The target is the bacterial protein uS9, a component of the small ribosomal subunit. Its binding site is a mostly helical surface, where nonpolar side chains lie among charged ones, with further residues from a strand and nearby loops.

Target sequence: MVKAVRTGSENQTDVVWATGRRKTSVARVRLVQGDGDVTVNKCSLDDFFPRELDRAVVVAPLKVTNTLGKYRVFVNVSGGGTTGQAGAISLGIARALLKTDNGHMDVLREHGLLTRDSRMKERKKYGKKGARKSFQWTKR

The starting binder is a helical miniprotein of 81 residues: MSEEARREAKRQIEQLEELIRLLERIEAEIGRPSDEIEDYLMVLRTFRGVLRHPVQNGVEDQTLLGITRNIIAEVERRYAQ

Co-folded model of the target and the binder:
């Protein structure tokens, strides 16, 4: 008998981590199954982002994947201004959602929620400086 | 999504696309990136994406449309006057 132990199906995915960046902002995002509450640096979303447009950016990945209300979201964010931080958080949430279910890939990618730093994409074209010296940086 | 909400979403997508083009032109005329314009472009593109995928907008149709209307009005106030 082939013992197909479903180690992954025991699924203690209590926490899914991801990081998002925009400009100089860095956000570390944790998703936990839960009631949909979003906490940023120990503040509520409304307290941390008083501007409606920033709040809307943060939750956009949850809306397009139809997962709003399914996760409790914890974020540690630093650097940059408030809208840069909102973008970093949005990317972090999108990446974390992708880890929970790869089926979110198409909708997240189609709506530009997974990658696009519009100013930086040509700088991220790689590899120009990766062979400067020393280690073989490969991105695959 | 109700038929009225669907029509409004389509109008908002067109408005978002117009604003995106406007801001791209302004930035090109300036000749360098502007932090504020780049932030608005990120926001406008995000919400264009959200509206293009109106999967199950049930009870949130009016909230989504309202937020988008406020975003459009803010950018128009700053750049389209």
């Amino acid at each position: 008998m082939v013992k197909a132990v479903r180690t992954g199906s025991e699924n203690q995915t209590d926490v899914v981590w991801a990081t998002g960046r925009r400009k100089t902002s860095v956000a570390r995002v944790r998703l936990v199954q839960g009631d949909g509450d979003v906490t940023v640096n120990k503040c509520s979303l409304d307290d941390f982002f008083p501007r409606e447009l920033d709040r809307a950016v943060v939750v956009a990945p949850l809306k397009v994947t139809n997962t709003l209300g399914k996760y409790r979201v914890f974020v540690n964010v630093s650097g940059g201004g408030t809208t840069g931080q909102a973008g970093a958080i949005s990317l972090g949430i999108a990446r974390a959602l992708l880890k929970t279910d790869n089926g979110h890939m198409d909708v997240l990618r189609e709506h530009g929620l997974l990658t696009r730093d519009s100013r930086m994409k040509e700088r991220k074209k790689y590899g120009k400086k990766g062979a400067r010296k020393s280690f073989q940086w490969t991105k695959r | 999504m109700s038929e009225e909400a669907r029509r409004e979403a389509k109008r908002q997508i067109e408005q978002l696309e117009e604003l995106i083009r406007l801001l791209e032109r302004i930035e090109a005329e300036i000749g360098r990136p502007s932090d504020e314009i780049e932030d608005y472009l990120m926001v406008l593109r995000t919400f264009r994406g959200v509206l293009r995928h109106p999967v199950q907008n049930g009870v949130e149709d009016q909230t989504l449309l309202g937020i988008t209307r406020n975003i459009i009005a803010e950018v128009e106030r700053r750049y389209a006057q």

All structures and binding outcomes described here are computed predictions, and none has been measured. Each design mutates the reference, the best binder so far, beginning with this starting sequence.

## Design 1: positions 38 and 53

Mutating glutamate 38 to arginine and histidine 53 to glutamate is predicted to be severely damaging. In the reference, these helix 2 residues make a backbone hydrogen bond to target Arg22 and rest against target Val107 and His111, respectively. The variant cannot be placed reliably, so repulsion between the new arginine and target Arg22 is only a possible cause.

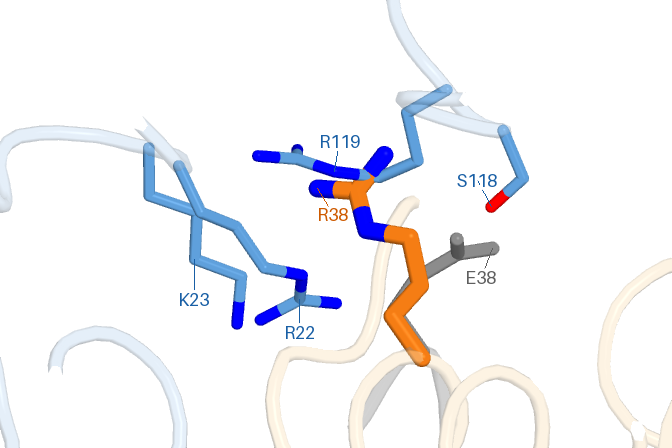
Glutamate 38 to arginine near target Arg22 and Arg119, with the old side chain gray, the new one orange and target residues blue. These views use one predicted model apiece and draw its polar contacts as dashes; the text counts only contacts that most of the models share.

## Design 2: positions 38 and 70

With glutamate 38 to isoleucine and asparagine 70 to glutamine, predicted affinity is lower. Binder Asn70, in helix 3, only grazes target Glu52. Removing an acid near target Arg22 may matter more, but there is no dependable model of the new contacts.

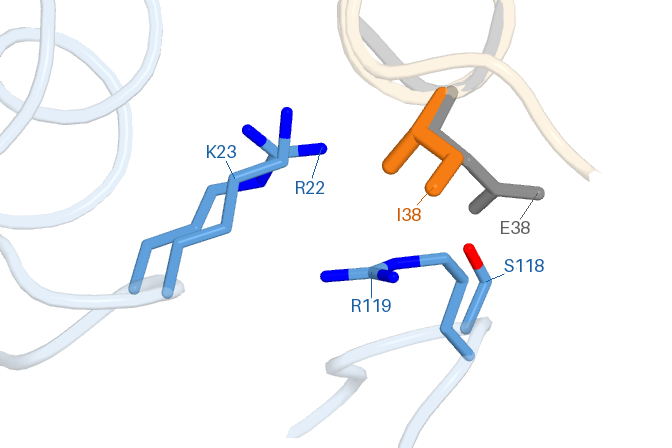
Glutamate 38 to isoleucine near target Arg22 and Lys23.

## Design 3: positions 42 and 60

Changing methionine 42 to valine and glutamate 60 to aspartate weakens the modelled interaction. Binder Met42 lies against target Arg22, Val57, Thr83 and Gly87, while the loop glutamate pairs with target Lys63. Both replacements may be too short, although the variant's placement is uncertain.

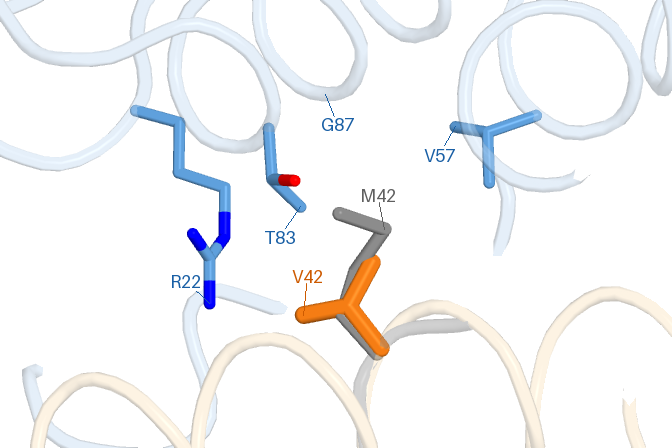
Methionine 42 to valine beside target Val57 and Thr83.

## Design 4: positions 42 and 49

Methionine 42 to phenylalanine with glycine 49 to asparagine is predicted to be advantageous. The ring keeps the methionine's target partners except Thr83, and the asparagine adds packing to an existing backbone hydrogen bond with target His111. The binder shifts, letting its Val50 backbone also bond to that histidine. Neither mutation can be credited alone, and both enter the reference.

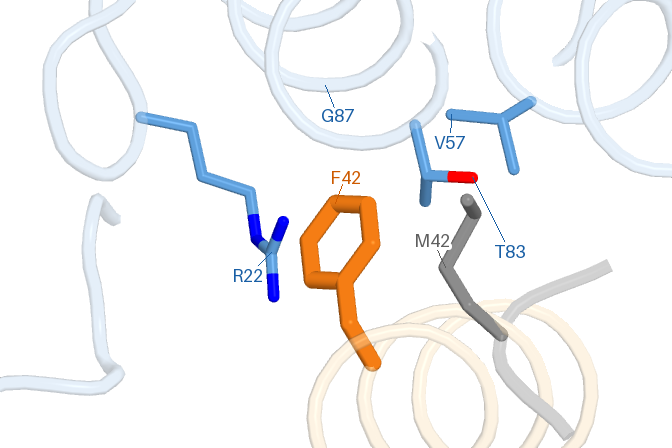
Methionine 42 to phenylalanine beside target Arg22, Val57 and Gly87.

## Design 5: positions 32 and 71

After arginine 32 to tyrosine and isoleucine 71 to phenylalanine, the modelled interaction gets stronger. The loop tyrosine finds no lasting partner, whereas the helix 3 phenylalanine inherits the contact with target Leu53 and may cover it better. A shift also brings salt bridges from binder Glu38 and Asp61 to target Arg119 and Lys63, respectively. Both mutations are kept.

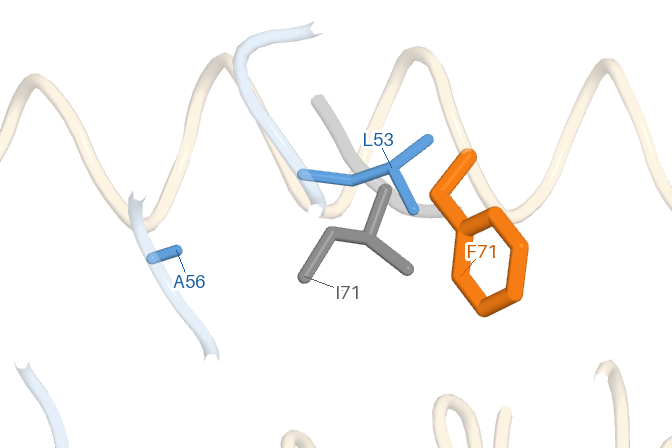
Isoleucine 71 to phenylalanine beside target Leu53 and Ala56.

## Design 6: positions 42, 49 and 54

Phenylalanine 42 to methionine, asparagine 49 to glycine and proline 54 to aspartate give higher predicted affinity. The first two restore starting residues, with the methionine again reaching target Thr83. Where the proline only brushes target His111, the aspartate forms a salt bridge with target Lys63. That pairing plausibly helps, as may a shift that settles binder Thr46 against target Val57 and Leu113. This design becomes the reference.

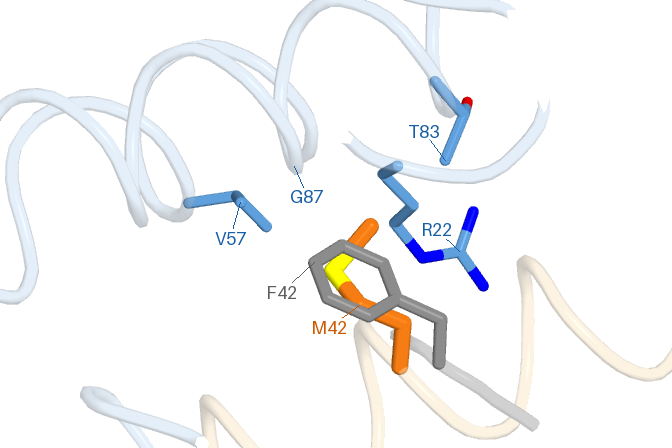
Phenylalanine 42 to methionine beside target Val57 and Thr83.

## Design 7: positions 39, 67 and 74

With aspartate 39 to asparagine, isoleucine 67 to proline and glutamate 74 to arginine, predicted affinity is much lower. The asparagine reduces salt bridges with target Arg22 and Lys23 to hydrogen bonds. The proline loses target Leu53 and may distort helix 3, and the arginine puts a like charge beside target Arg51 in place of a salt bridge. Each could contribute.

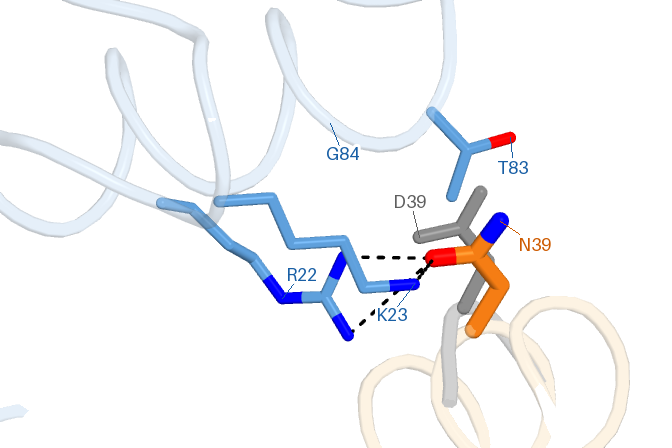
Aspartate 39 to asparagine beside target Arg22 and Lys23.

## Design 8: positions 56, 61 and 71

Glutamine 56 to arginine, aspartate 61 to isoleucine and phenylalanine 71 to arginine greatly weaken the modelled interaction. In order, they give up a hydrogen bond to target Glu110, a salt bridge to target Lys63 and nonpolar contact with target Leu53. The binder moves, and its Arg71 sits near target Arg51, where repulsion is likely.

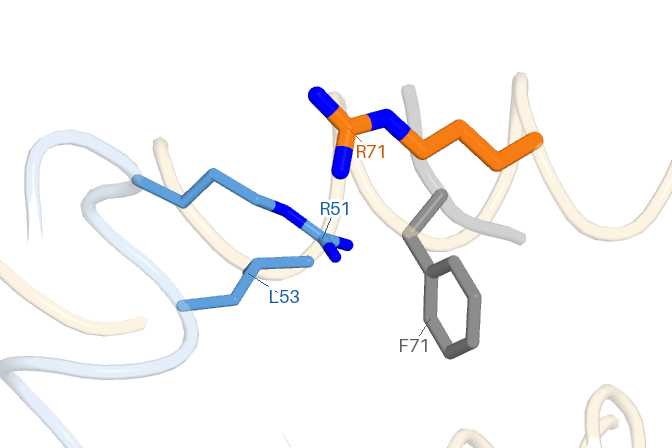
Phenylalanine 71 to arginine near target Arg51 and Leu53.

## Design 9: positions 49 and 61

Pairing glycine 49 to asparagine with aspartate 61 to glutamate is predicted to be highly damaging. The contacts explain little: both positions keep and extend their interactions, with target His111 and Lys63 respectively, though binder Thr46 loses target Leu113. The same asparagine is part of design 4, so it cannot simply be blamed.

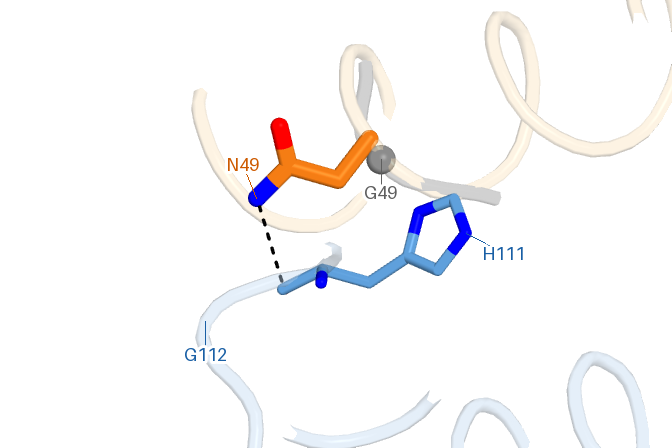
Glycine 49 to asparagine beside target His111 and Gly112.

## Design 10: positions 42 and 52

Methionine 42 to glutamine and arginine 52 to histidine lower the predicted affinity. The glutamine hydrogen bonds to target Arg22 but leaves target Val57, Thr83 and Gly87. The histidine bonds to target His111, which the arginine scarcely reaches. The new polar contacts apparently fail to repay the lost packing.

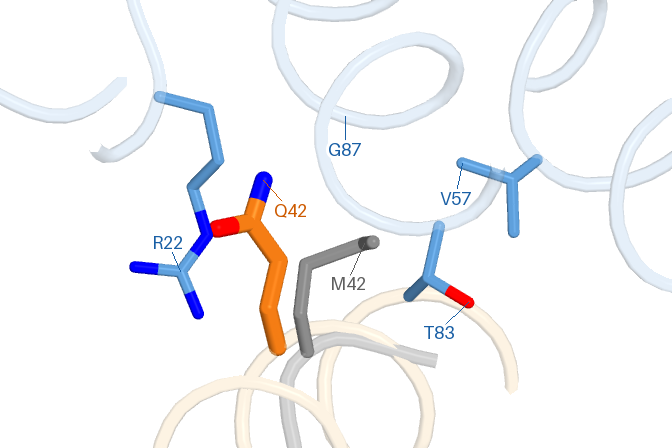
Methionine 42 to glutamine near target Arg22 and Val57.

## Design 11: positions 35 and 39

On changing aspartate 35 to alanine and aspartate 39 to serine, the modelled interaction gets weaker. The alanine loses a backbone hydrogen bond to target Lys23. The serine still touches target Thr83 but forfeits the salt bridges to target Arg22 and Lys23, suggesting that this basic pair prefers an acidic partner.

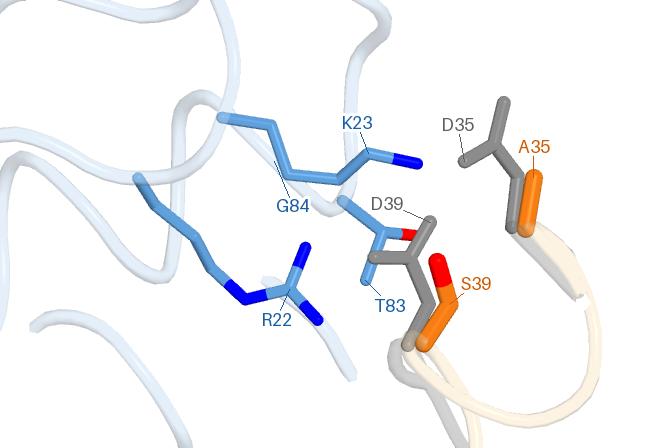
Aspartate 35 to alanine and aspartate 39 to serine near target Arg22 and Lys23.

## Design 12: positions 32 and 74

Tyrosine 32 to methionine with glutamate 74 to tryptophan is predicted to be tolerated, leaving affinity about level. Neither loop residue at 32 holds the target steadily, and the tryptophan abandons the salt bridge to target Arg51. That bridge appears dispensable here. The reference is unchanged.

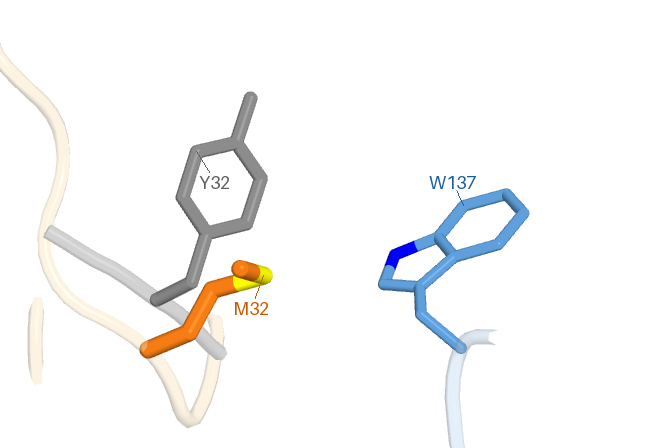
Tyrosine 32 to methionine, shown with target Trp137.

## Design 13: positions 47, 49 and 56

For phenylalanine 47 to tryptophan, glycine 49 to tyrosine and glutamine 56 to asparagine, predicted affinity is far lower. The tryptophan keeps target Ala56 but loses target Leu53. The tyrosine meets target Val64 and His111 without the glycine's backbone hydrogen bond, and the asparagine loses target Glu110. The binder shifts, perhaps because helix 2 is now too bulky.

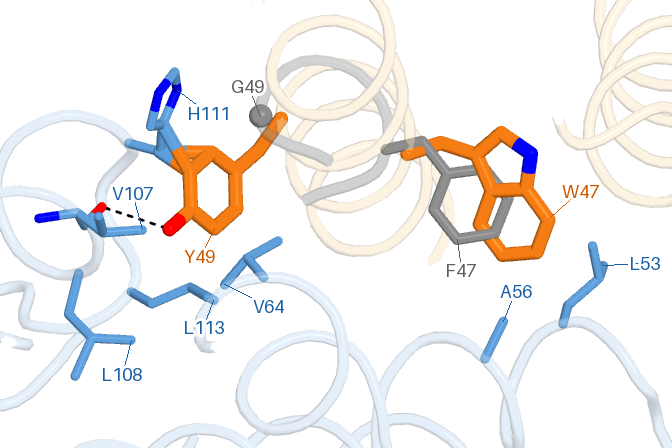
Glycine 49 to tyrosine and phenylalanine 47 to tryptophan near target Ala56, Val64 and His111.

## Design 14: positions 39, 49 and 67

Together, aspartate 39 to glutamine, glycine 49 to leucine and isoleucine 67 to phenylalanine are predicted to be very damaging. No trustworthy arrangement emerges. Lost charge opposite target Arg22 and Lys23 is one possible cause, and crowding near target His111 or Leu53 is another.

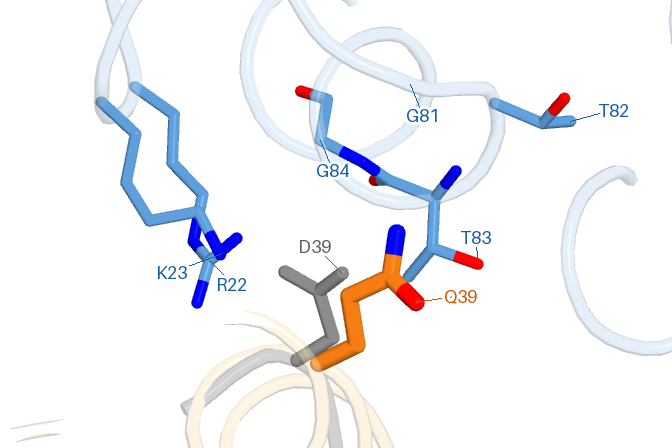
Aspartate 39 to glutamine near target Arg22, Lys23 and Thr83.

## Design 15: positions 32, 43 and 47

With tyrosine 32 to arginine, valine 43 to glutamate and phenylalanine 47 to leucine, predicted affinity is higher. The glutamate gives up the valine's contact with target Val57 but still lies against target Leu53, and its new salt bridge to target Arg51 may outweigh the nearby like charge of target Asp54. The leucine keeps target Leu53 while leaving target Ala56, and position 32 remains unengaged. All three pass into the reference.

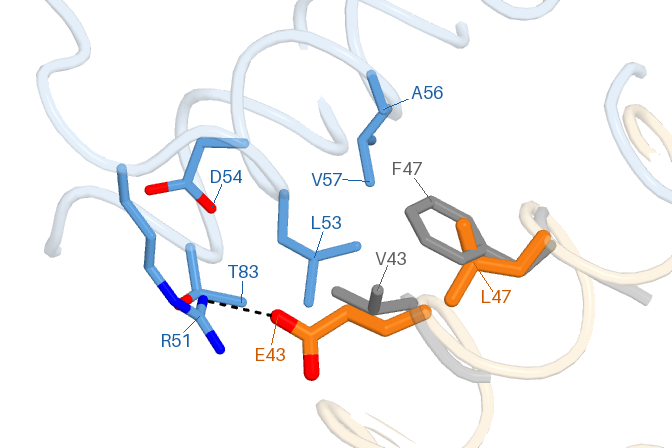
Valine 43 to glutamate and phenylalanine 47 to leucine near target Arg51, Leu53 and Asp54.

## Design 16: positions 35, 39 and 50

Aspartate 35 to alanine, aspartate 39 to leucine and valine 50 to arginine make the modelled interaction much weaker. They remove acids that pair with target Arg22 and Lys23, and put positive charge where the valine meets target Ala60 and Lys63. Poorer charge matching is a likely cause, but the new geometry is unresolved.

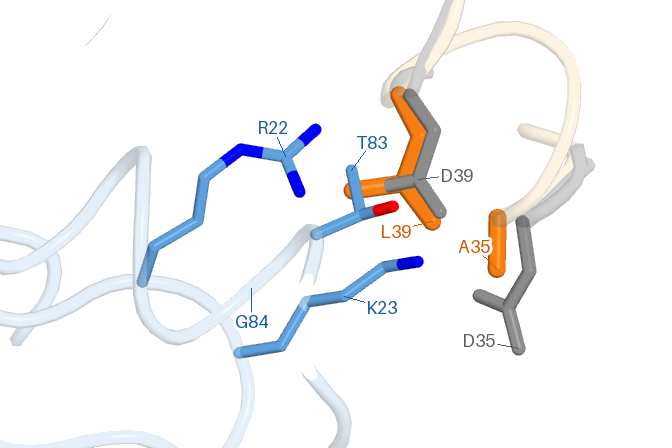
Aspartate 39 to leucine and aspartate 35 to alanine near target Arg22 and Lys23.

## Design 17: positions 43, 53 and 71

Glutamate 43 to glutamine, histidine 53 to phenylalanine and phenylalanine 71 to leucine leave predicted affinity essentially unchanged. The bridge to target Arg51 disappears, but binder positions 43 and 71 still cover target Leu53. The new phenylalanine stays on target Val64 and trades hydrogen bonds with target Lys63 and Asn66 for contact with target His111. Gains and losses may balance, and the reference stands.

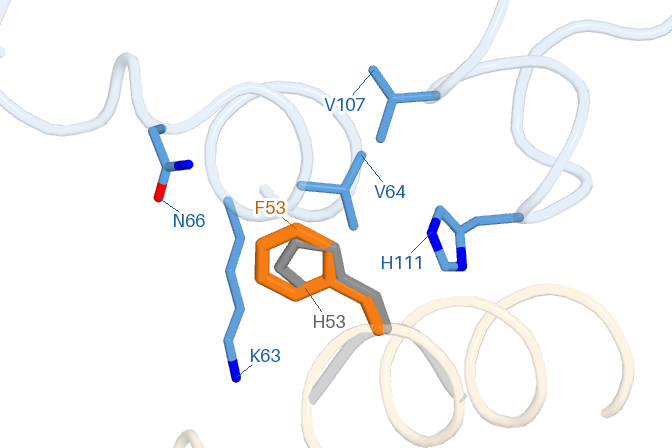
Histidine 53 to phenylalanine near target Val64, Asn66 and His111.

## Design 18: positions 43, 61 and 67

Combining glutamate 43 to histidine, aspartate 61 to glutamate and isoleucine 67 to histidine is predicted to be strongly damaging. Binder His43 exchanges the bridge to target Arg51 for a hydrogen bond to target Asp54, and binder His67 loses target Leu53. The glutamate retains the bridge to target Lys63, yet it also occurs in design 9, so its extra length may be unfavorable.

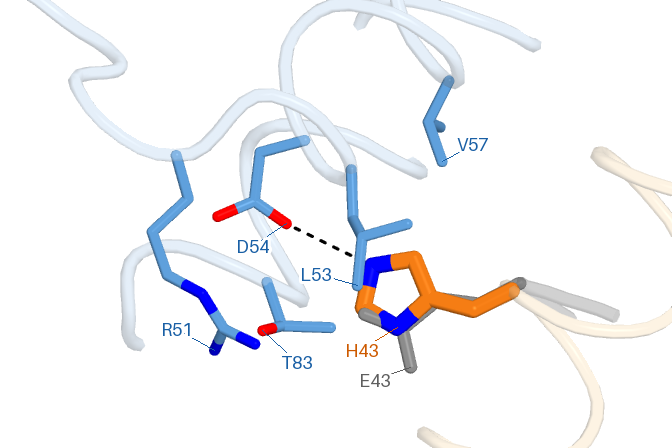
Glutamate 43 to histidine near target Arg51, Asp54 and Thr83.

## What the predictions favor

Design 15 is the best overall, with much higher predicted affinity than the start and a confidently modelled interface. It differs from the start by Glu43, Leu47, Asp54 and Phe71.

Final sequence: MSEEARREAKRQIEQLEELIRLLERIEAEIGRPSDEIEDYLMELRTLRGVLRHDVQNGVEDQTLLGITRNFIAEVERRYAQ

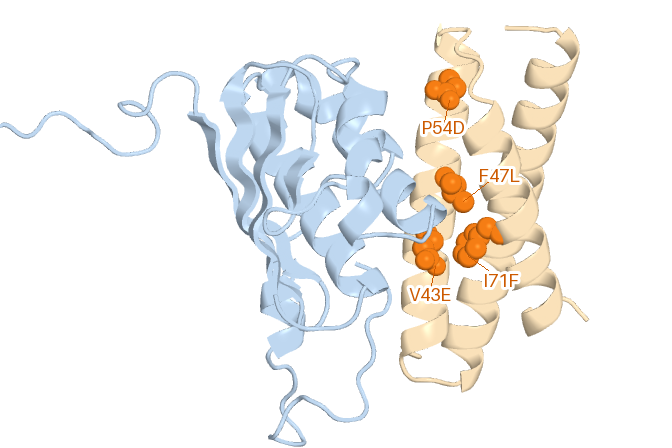
The final complex, with the target pale blue, the binder pale orange and side chains that differ from the start as orange spheres.

The predictions favor a binder whose helix 2 offers a nonpolar center with acids at both ends. Binder Asp35 and Asp39 face the target's Arg22 and Lys23 patch, while binder Asp54 and the loop's Asp61 pair with target Lys63. Salt bridges to target Arg51 appear more negotiable.

In the center, binder position 42 suits a large hydrophobic residue, methionine or phenylalanine, against target Val57. Binder Thr46 meets target Val57 and Leu113, and binder Val50 meets target Ala60. Nonpolar residues at binder positions 47, 67 and 71 surround target Leu53. Glycine at 49, with its backbone bonded to target His111, is the safest choice, while asparagine there gives mixed results.

The models argue against neutralizing binder Asp39, placing short or polar residues at 42, adding large side chains at 49, replacing Asp61 or Ile67, and setting arginine opposite the target's basic residues. Because every design changes several positions at once, these preferences remain inferences.